# Nanobody substitutions against a Floricoccus rhodanese domain

The site on this rhodanese domain-containing protein from Floricoccus mixes oily side chains with polar and acidic ones, largely along helices. A binder must cover the oily surface without stranding polar groups that would otherwise bond to water. All structures and binding outcomes here are computed, not measured.

Target: MIEQISTTDLENLINKDKDDSLIIVDVREPYEYEEGHIADSVNIPLNQLPLALESFEEDQNYYIICHLGQRSMHACNYLAANDIKTTNVIGGMEAWTGDIEIGNEY

Starting nanobody: EVQLVESGGGLVQPGGSLRLSCAASGGTSSSNTMGWFRQAPGKEREFVAAIHLSSGSTAYADSVKGRFTISADNSKNTAYLQMNSLKPEDTAVYYCAKSRERFNLDWGQGTLVTVSS

Folding the sequences together gives this model.
Amino acid sequence: MIEQISTTDLENLINKDKDDSLIIVDVREPYEYEEGHIADSVNIPLNQLPLALESFEEDQNYYIICHLGQRSMHACNYLAANDIKTTNVIGGMEAWTGDIEIGNEY
Amino acid sequence: EVQLVESGGGLVQPGGSLRLSCAASGGTSSSNTMGWFRQAPGKEREFVAAIHLSSGSTAYADSVKGRFTISADNSKNTAYLQMNSLKPEDTAVYYCAKSRERFNLDWGQGTLVTVSS
Repeated sequence: MIEQISTTDLENLINKDKDDSLIIVDVREPYEYEEGHIADSVNIPLNQLPLALESFEEDQNYYIICHLGQRSMHACNYLAANDIKTTNVIGGMEAWTGDIEIGNEY
Repeated sequence: EVQLVESGGGLVQPGGSLRLSCAASGGTSSSNTMGWFRQAPGKEREFVAAIHLSSGSTAYADSVKGRFTISADNSKNTAYLQMNSLKPEDTAVYYCAKSRERFNLDWGQGTLVTVSS
């Protein structure tokens, strides 16, 4: 069962997260991410997830976002099949109204 | 920093086989996953295969299952992609990738595989 969160609720969690314990993973293509993404999110294009599994830590809270919420749901299902629990962001970046960063991650 | 050098690409007839190699050198990484991607002209880069070096677990794209086999020789820091029963649609530049910290990948420069009669 994949947990889901709205973009509004995610923005509220980010604003309350004093310990930076939330990790937002953007599974869109790099050009989409470079054009605008949630601050401090990391970009892992969906097709690269098979090489990223070991980077997911068991004690972290991961929120997976894409453009509309479909690619991110596929990502959540793939990760769950590999025993990695994550939360899908409903509506994706299309529904996001919070702060945006531009450019490459890291 | 890790450097990845692919080799083994070339021209082959349909039904033929090729073996790609990707040697990793330099750097230290906590990540132990290597894999292959490919990009055909006019198409997005797509995942082909991955191998987790310590466990030996593998993953394959549906389009190559049963035809391609990924393997590794940890003593040489090298991953291999055995490509059998090649089809014209397998024509692409094949890129090796290795996982790195913080969800990043290191990439090779690519090796061209052309499947044509």

Numbering is sequential along each chain, not by an antibody scheme. Each variant is built on and compared with the template, the best design so far, which is initially the starting nanobody.

## G35S

How does predicted affinity change with G35S?

Result: It falls sharply. The binder's Gly35, in CDR1, only grazes target Leu51, and with serine no reliable pose emerges. There may be no room here for even a small side chain.

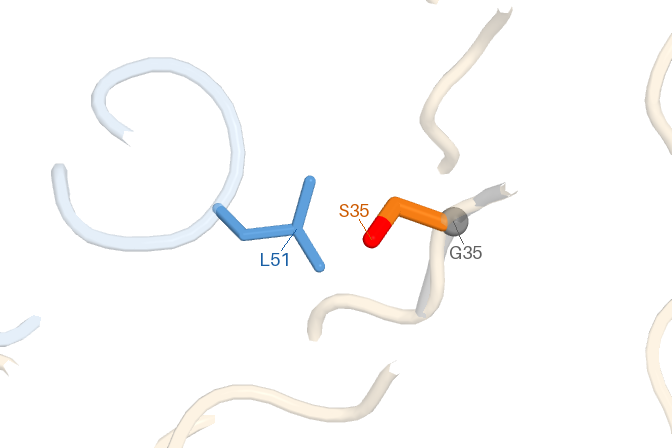
G35S overlaid on the template's pose near target Leu51, with the old residue gray, the new one orange and target residues blue. Each close-up shows one of several predicted models, with close polar atoms joined by dashes; some don't hold up in repeat predictions, and the text doesn't count them.

## T33Y and L105G

What do T33Y and L105G do to the modelled strength of the complex?

Result: They weaken it greatly, leaving the pose uncertain. In the template, CDR1's Thr33 rests on target Leu51 and hydrogen-bonds to target Glu54, while CDR3's Leu105 covers target Gln48 and Leu51. Tyrosine may crowd and glycine may leave a gap, but their effects cannot be separated.

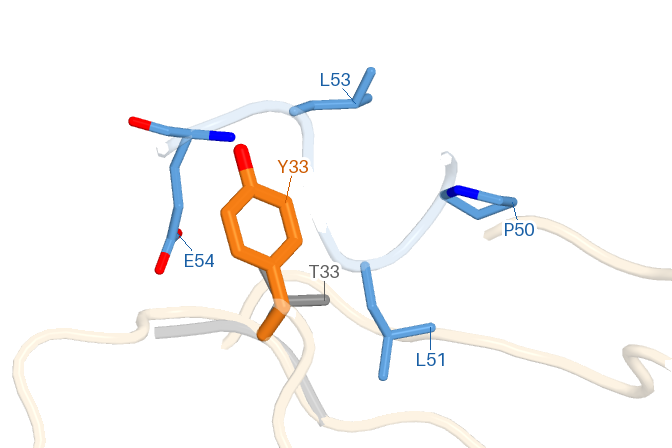
T33Y overlaid on the template's pose near target Pro50, Leu51 and Glu54.

## S31R and F103Y

Is predicted binding better after S31R and F103Y?

Result: No, it is far worse, with no dependable pose. The binder's Ser31 only brushes target Glu54, but its Phe103 nestles among target Val42, Ile44, Ser55, Phe56 and Tyr62. Burying a hydroxyl in that mostly oily pocket could be costly, though the arginine may also contribute.

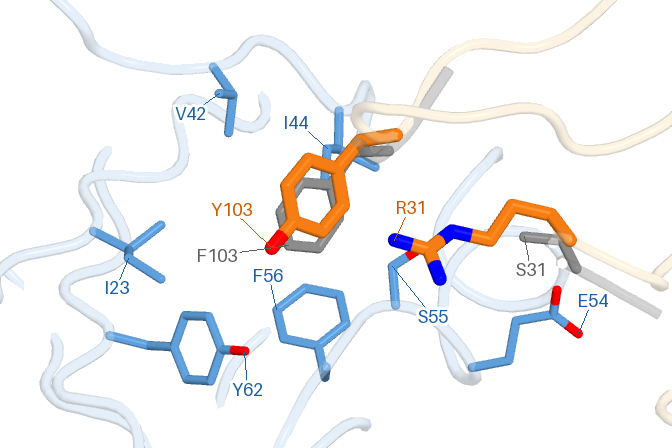
S31R and F103Y with target Val42, Ile44, Glu54, Phe56 and Tyr62.

## S30L and R102K

What do S30L and R102K do to the binder's predicted affinity?

Result: Nothing meaningful, and the template stays. Binder position 30 makes no lasting contact as serine or leucine. Lys102 keeps the charge of Arg102 and adds only a faint touch on target Ser55.

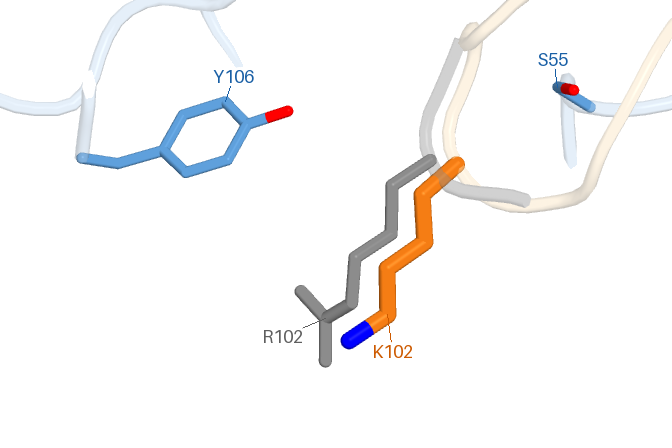
R102K with target Ser55 and Tyr106.

## S30G and G35Q

Would S30G and G35Q likely compromise the binder's hold?

Result: Yes, severely, in the prediction, and no clear pose remains. Since the binder's Ser30 has no stable contact to lose, the likelier cause is glutamine crowding the space beside target Leu51.

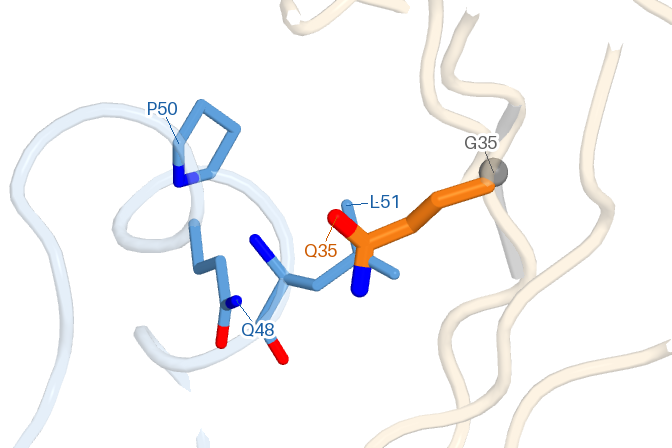
G35Q overlaid on the template's pose near target Gln48, Pro50 and Leu51.

## F103L

How does predicted affinity respond to F103L?

Result: It drops steeply, and the pose becomes unreliable. Leucine is still hydrophobic, so the pocket around target Ile44 and Phe56 seems to need the size and flat shape of the binder's phenyl ring.

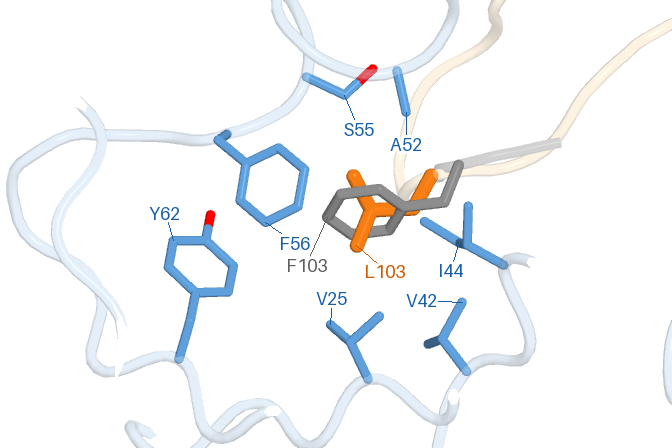
F103L with target Val42, Ile44, Phe56 and Tyr62.

## S99A and F103L

What do S99A and F103L do to the complex's computed strength?

Result: They greatly reduce it, with no settled pose. Alanine removes the hydroxyl that links CDR3's Ser99 to target Glu54. F103L alone already causes a large loss, so the cost of S99A is unknown.

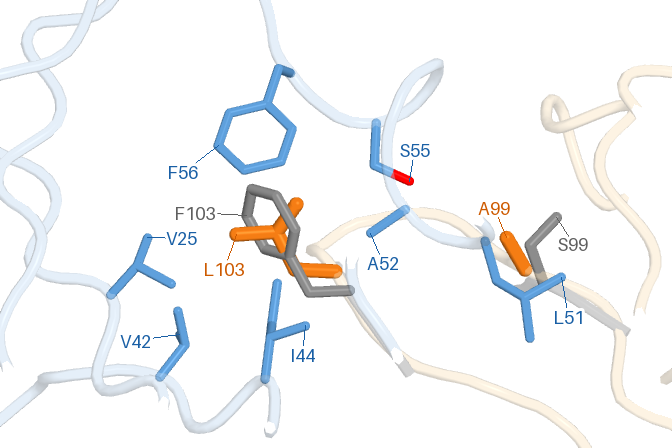
S99A and F103L with target Ile44, Leu51, Ser55 and Phe56.

## T33V

Is binding expected to be better after T33V?

Result: No, it is worse, and the pose is uncertain. Valine matches threonine's shape but has a methyl in place of the hydroxyl. This suggests that the binder's Thr33 matters for its hydrogen bond to target Glu54, beyond covering target Leu51.

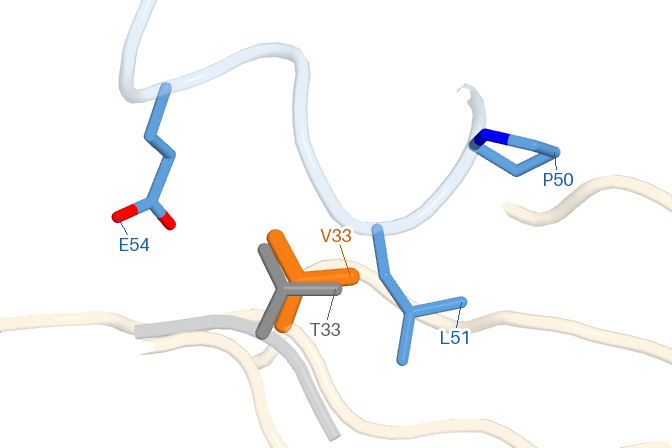
T33V with target Pro50, Leu51 and Glu54.

## G35M

What does G35M do to predicted affinity for the target?

Result: It lowers it greatly, and no trustworthy pose is found. Methionine should suit target Leu51 chemically, yet it fares as poorly as serine. Space, more than polarity, appears to limit binder position 35.

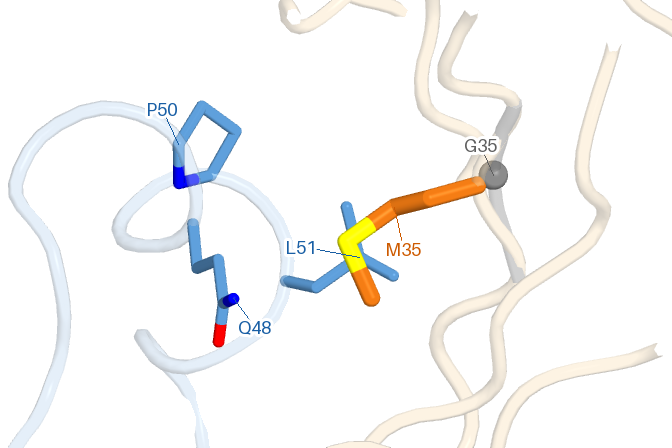
G35M overlaid on the template's pose near target Gln48, Pro50 and Leu51.

## H52N and R102K

Would H52N and R102K likely loosen the binder's hold?

Result: Unlikely; it is predicted to tighten, and this variant becomes the template. In CDR2, Asn52 keeps the hydrogen bond that His52 makes to target Glu54, while Lys102 lightly touches target Ser55 and Tyr106. R102K changes little when paired with S30L, which hints that the smaller amide helps, but H52N is never tested alone.

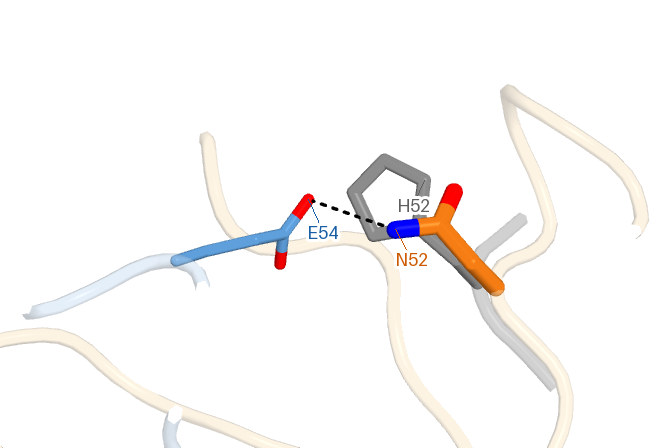
H52N with target Glu54.

## G35M and A50W

What change in predicted affinity follows G35M and A50W?

Result: A large fall, with no reliable pose. CDR2's small Ala50 lies against target Leu51, where tryptophan might well clash. G35M could account for the loss by itself, however.

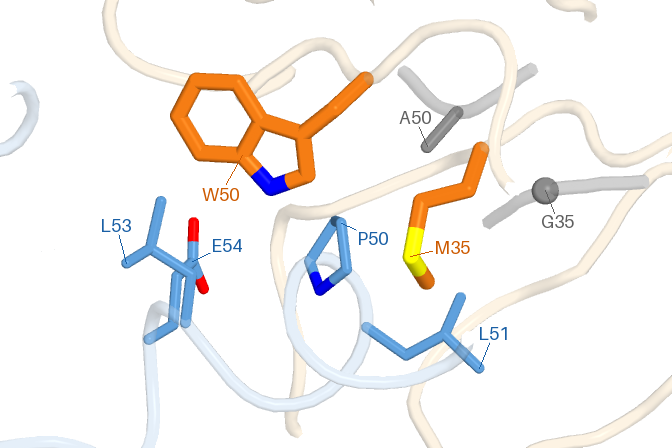
G35M and A50W with target Pro50, Leu51 and Glu54.

## N32G and N104V

What do N32G and N104V do to the modelled complex's strength?

Result: Nothing notable, so the template stays. The binder's Asn32 bonds through its backbone to target Glu54, which Gly32 merely skims, and Val104 loses the hydrogen bond from binder Asn104 to target Tyr106. Framework Phe47 also leaves target Asn47. An unfavorable approach between binder Glu44 and target Glu29 disappears, perhaps offsetting these losses.

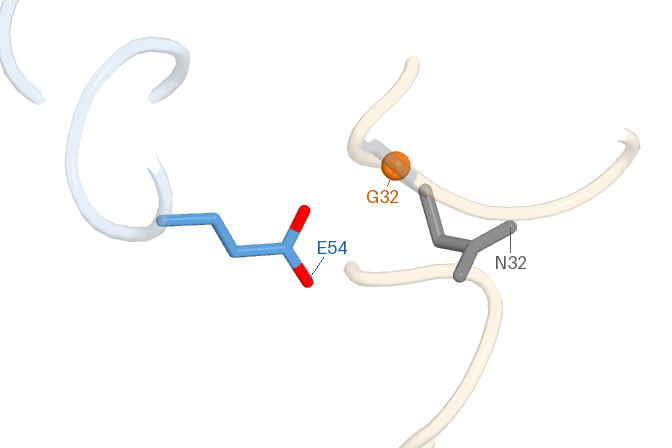
N32G with target Glu54.

## S31L

Is predicted binding better after S31L?

Result: Yes, and this variant becomes the template. Where the binder's Ser31 hardly reaches target Glu54, leucine lies against it. Glutamate has a hydrocarbon stem beneath its charged tip, and covering that may explain the gain.

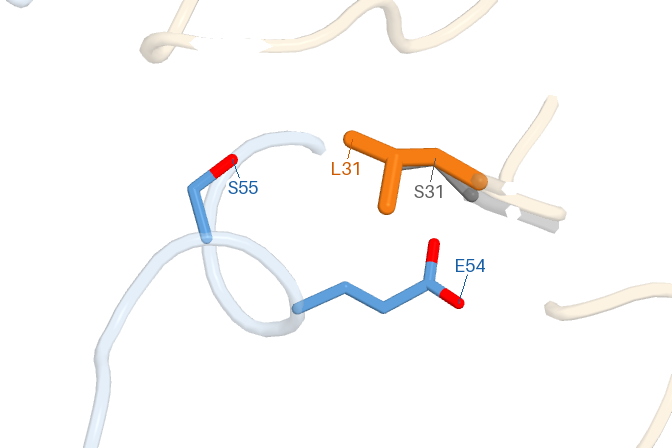
S31L with target Glu54 and Ser55.

## S99T and L105Y

What do S99T and L105Y do to the binder's computed affinity?

Result: They lower it sharply. Binder position 99 now only grazes target Leu51 and Glu54, as serine or threonine. Tyr105 keeps target Leu51 but trades target Gln48 for Ala52. The binder's Phe47 and Ala50 lose target Leu51, and its Phe37 loses target Asn47.

The added bulk may pry this face away, though neither substitution is isolated. New contacts from binder Lys102 to target Ser55 and Glu57, including a salt bridge to the latter, do not compensate.

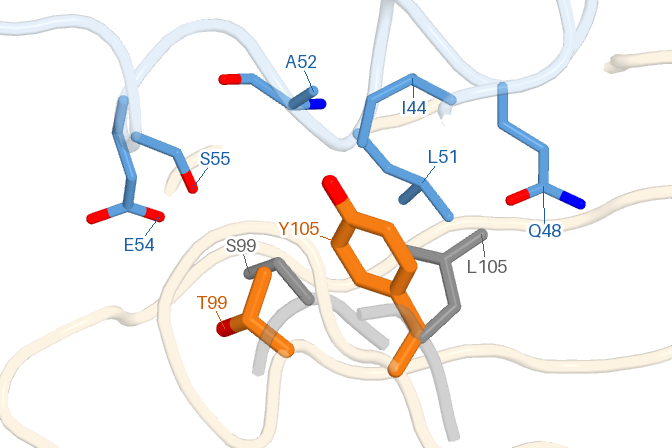
S99T and L105Y with target Gln48, Leu51, Ala52 and Glu54.

## G35P and F103Y

Would G35P and F103Y likely compromise the hold on the target?

Result: Yes, a large loss is predicted, and the pose is unresolved. Proline adds bulk and restricts the backbone beside target Leu51, while tyrosine again brings a hydroxyl to the pocket at target Phe56. Either could be responsible.

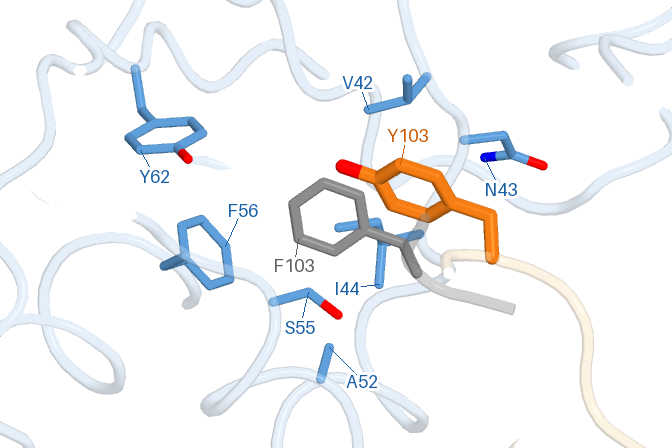
F103Y overlaid on the template's pose near target Val42, Ile44, Phe56 and Tyr62.

## N52R and S99F

How does predicted affinity change with N52R and S99F?

Result: It falls sharply, with no convincing pose. The binder's Asn52 hydrogen-bonds to target Glu54, and its Ser99 sits close to target Glu54 and Leu51. Arginine offers a complementary charge, but either replacement may be too large to fit.

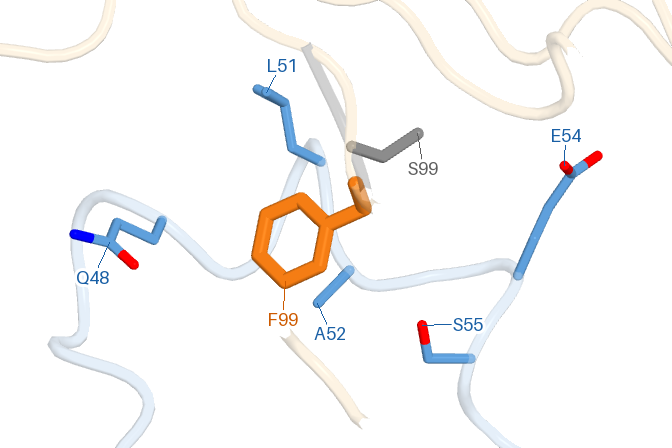
S99F with target Leu51, Glu54 and Ser55.

## L31F and N104R

What do L31F and N104R do to the predicted strength of the complex?

Result: They strengthen it, and this variant becomes the template. The binder's Phe31 extends leucine's coverage from target Glu54 to Ser55. Binder Asn104 has no persistent contact in the preceding template, whereas Arg104 lies against target Tyr106 and hydrogen-bonds to it and to the backbone of the target's own Asn104.

Binder Lys102 gains a backbone bond to target Tyr106, Phe103 reaches target Val25, and framework Trp107 meets target Gln48. The binder's Phe37 and Phe47 leave target Asn47, and its Glu44 no longer sits near target Glu29. Broader coverage probably helps, but the credit cannot be divided between the substitutions.

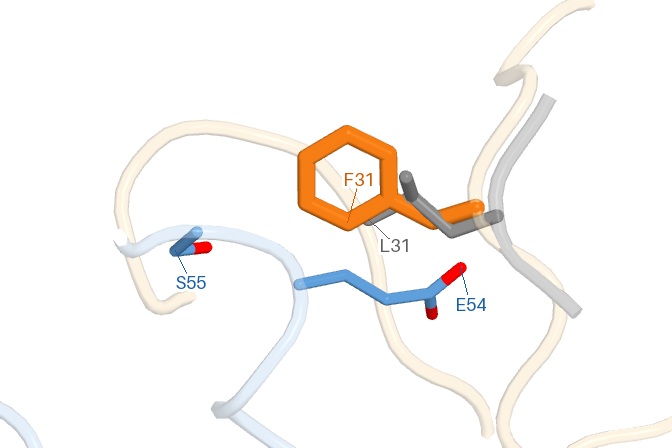
L31F with target Glu54 and Ser55.

## The overall best design

The best design carries S31F, H52N, R102K and N104R. It is predicted to bind far better than the starting nanobody, with a confidently modelled interface.

Final nanobody: EVQLVESGGGLVQPGGSLRLSCAASGGTSSFNTMGWFRQAPGKEREFVAAINLSSGSTAYADSVKGRFTISADNSKNTAYLQMNSLKPEDTAVYYCAKSREKFRLDWGQGTLVTVSS

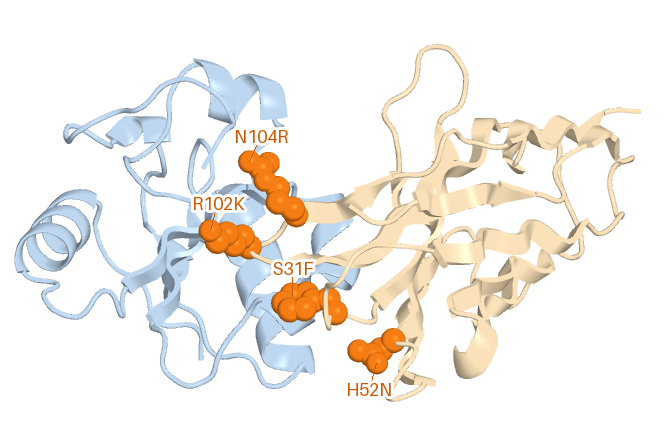
The whole final complex, with the target pale blue, the binder pale orange and side chains that differ from the start as orange spheres.

## What this target wants

The predictions favor a close, mostly hydrophobic fit around target Leu51, supplied by binder Thr33, Phe37, Phe47, Ala50 and Leu105, with glycine left at position 35. They also favor phenylalanine at binder position 103, in the pocket lined by target Val25, Val42, Ile44, Phe56 and Tyr62.

Around target Glu54, they favor small hydrogen-bond donors: the binder's Thr33 and Ser99, aided by the backbone of Asn32. Asparagine at binder position 52 accompanies a gain, although it is not among the final model's main contacts. At the edges, the favored design has a large hydrophobic residue at position 31, with Lys102 and Arg104 engaging target Tyr106.

The predictions argue most clearly against adding a side chain at binder position 35, removing the hydroxyl of Thr33 or replacing Phe103 with leucine. Tyrosine at 103 and extra bulk at 33, 50, 52, 99 or 105 also look risky, though that evidence comes only from paired substitutions.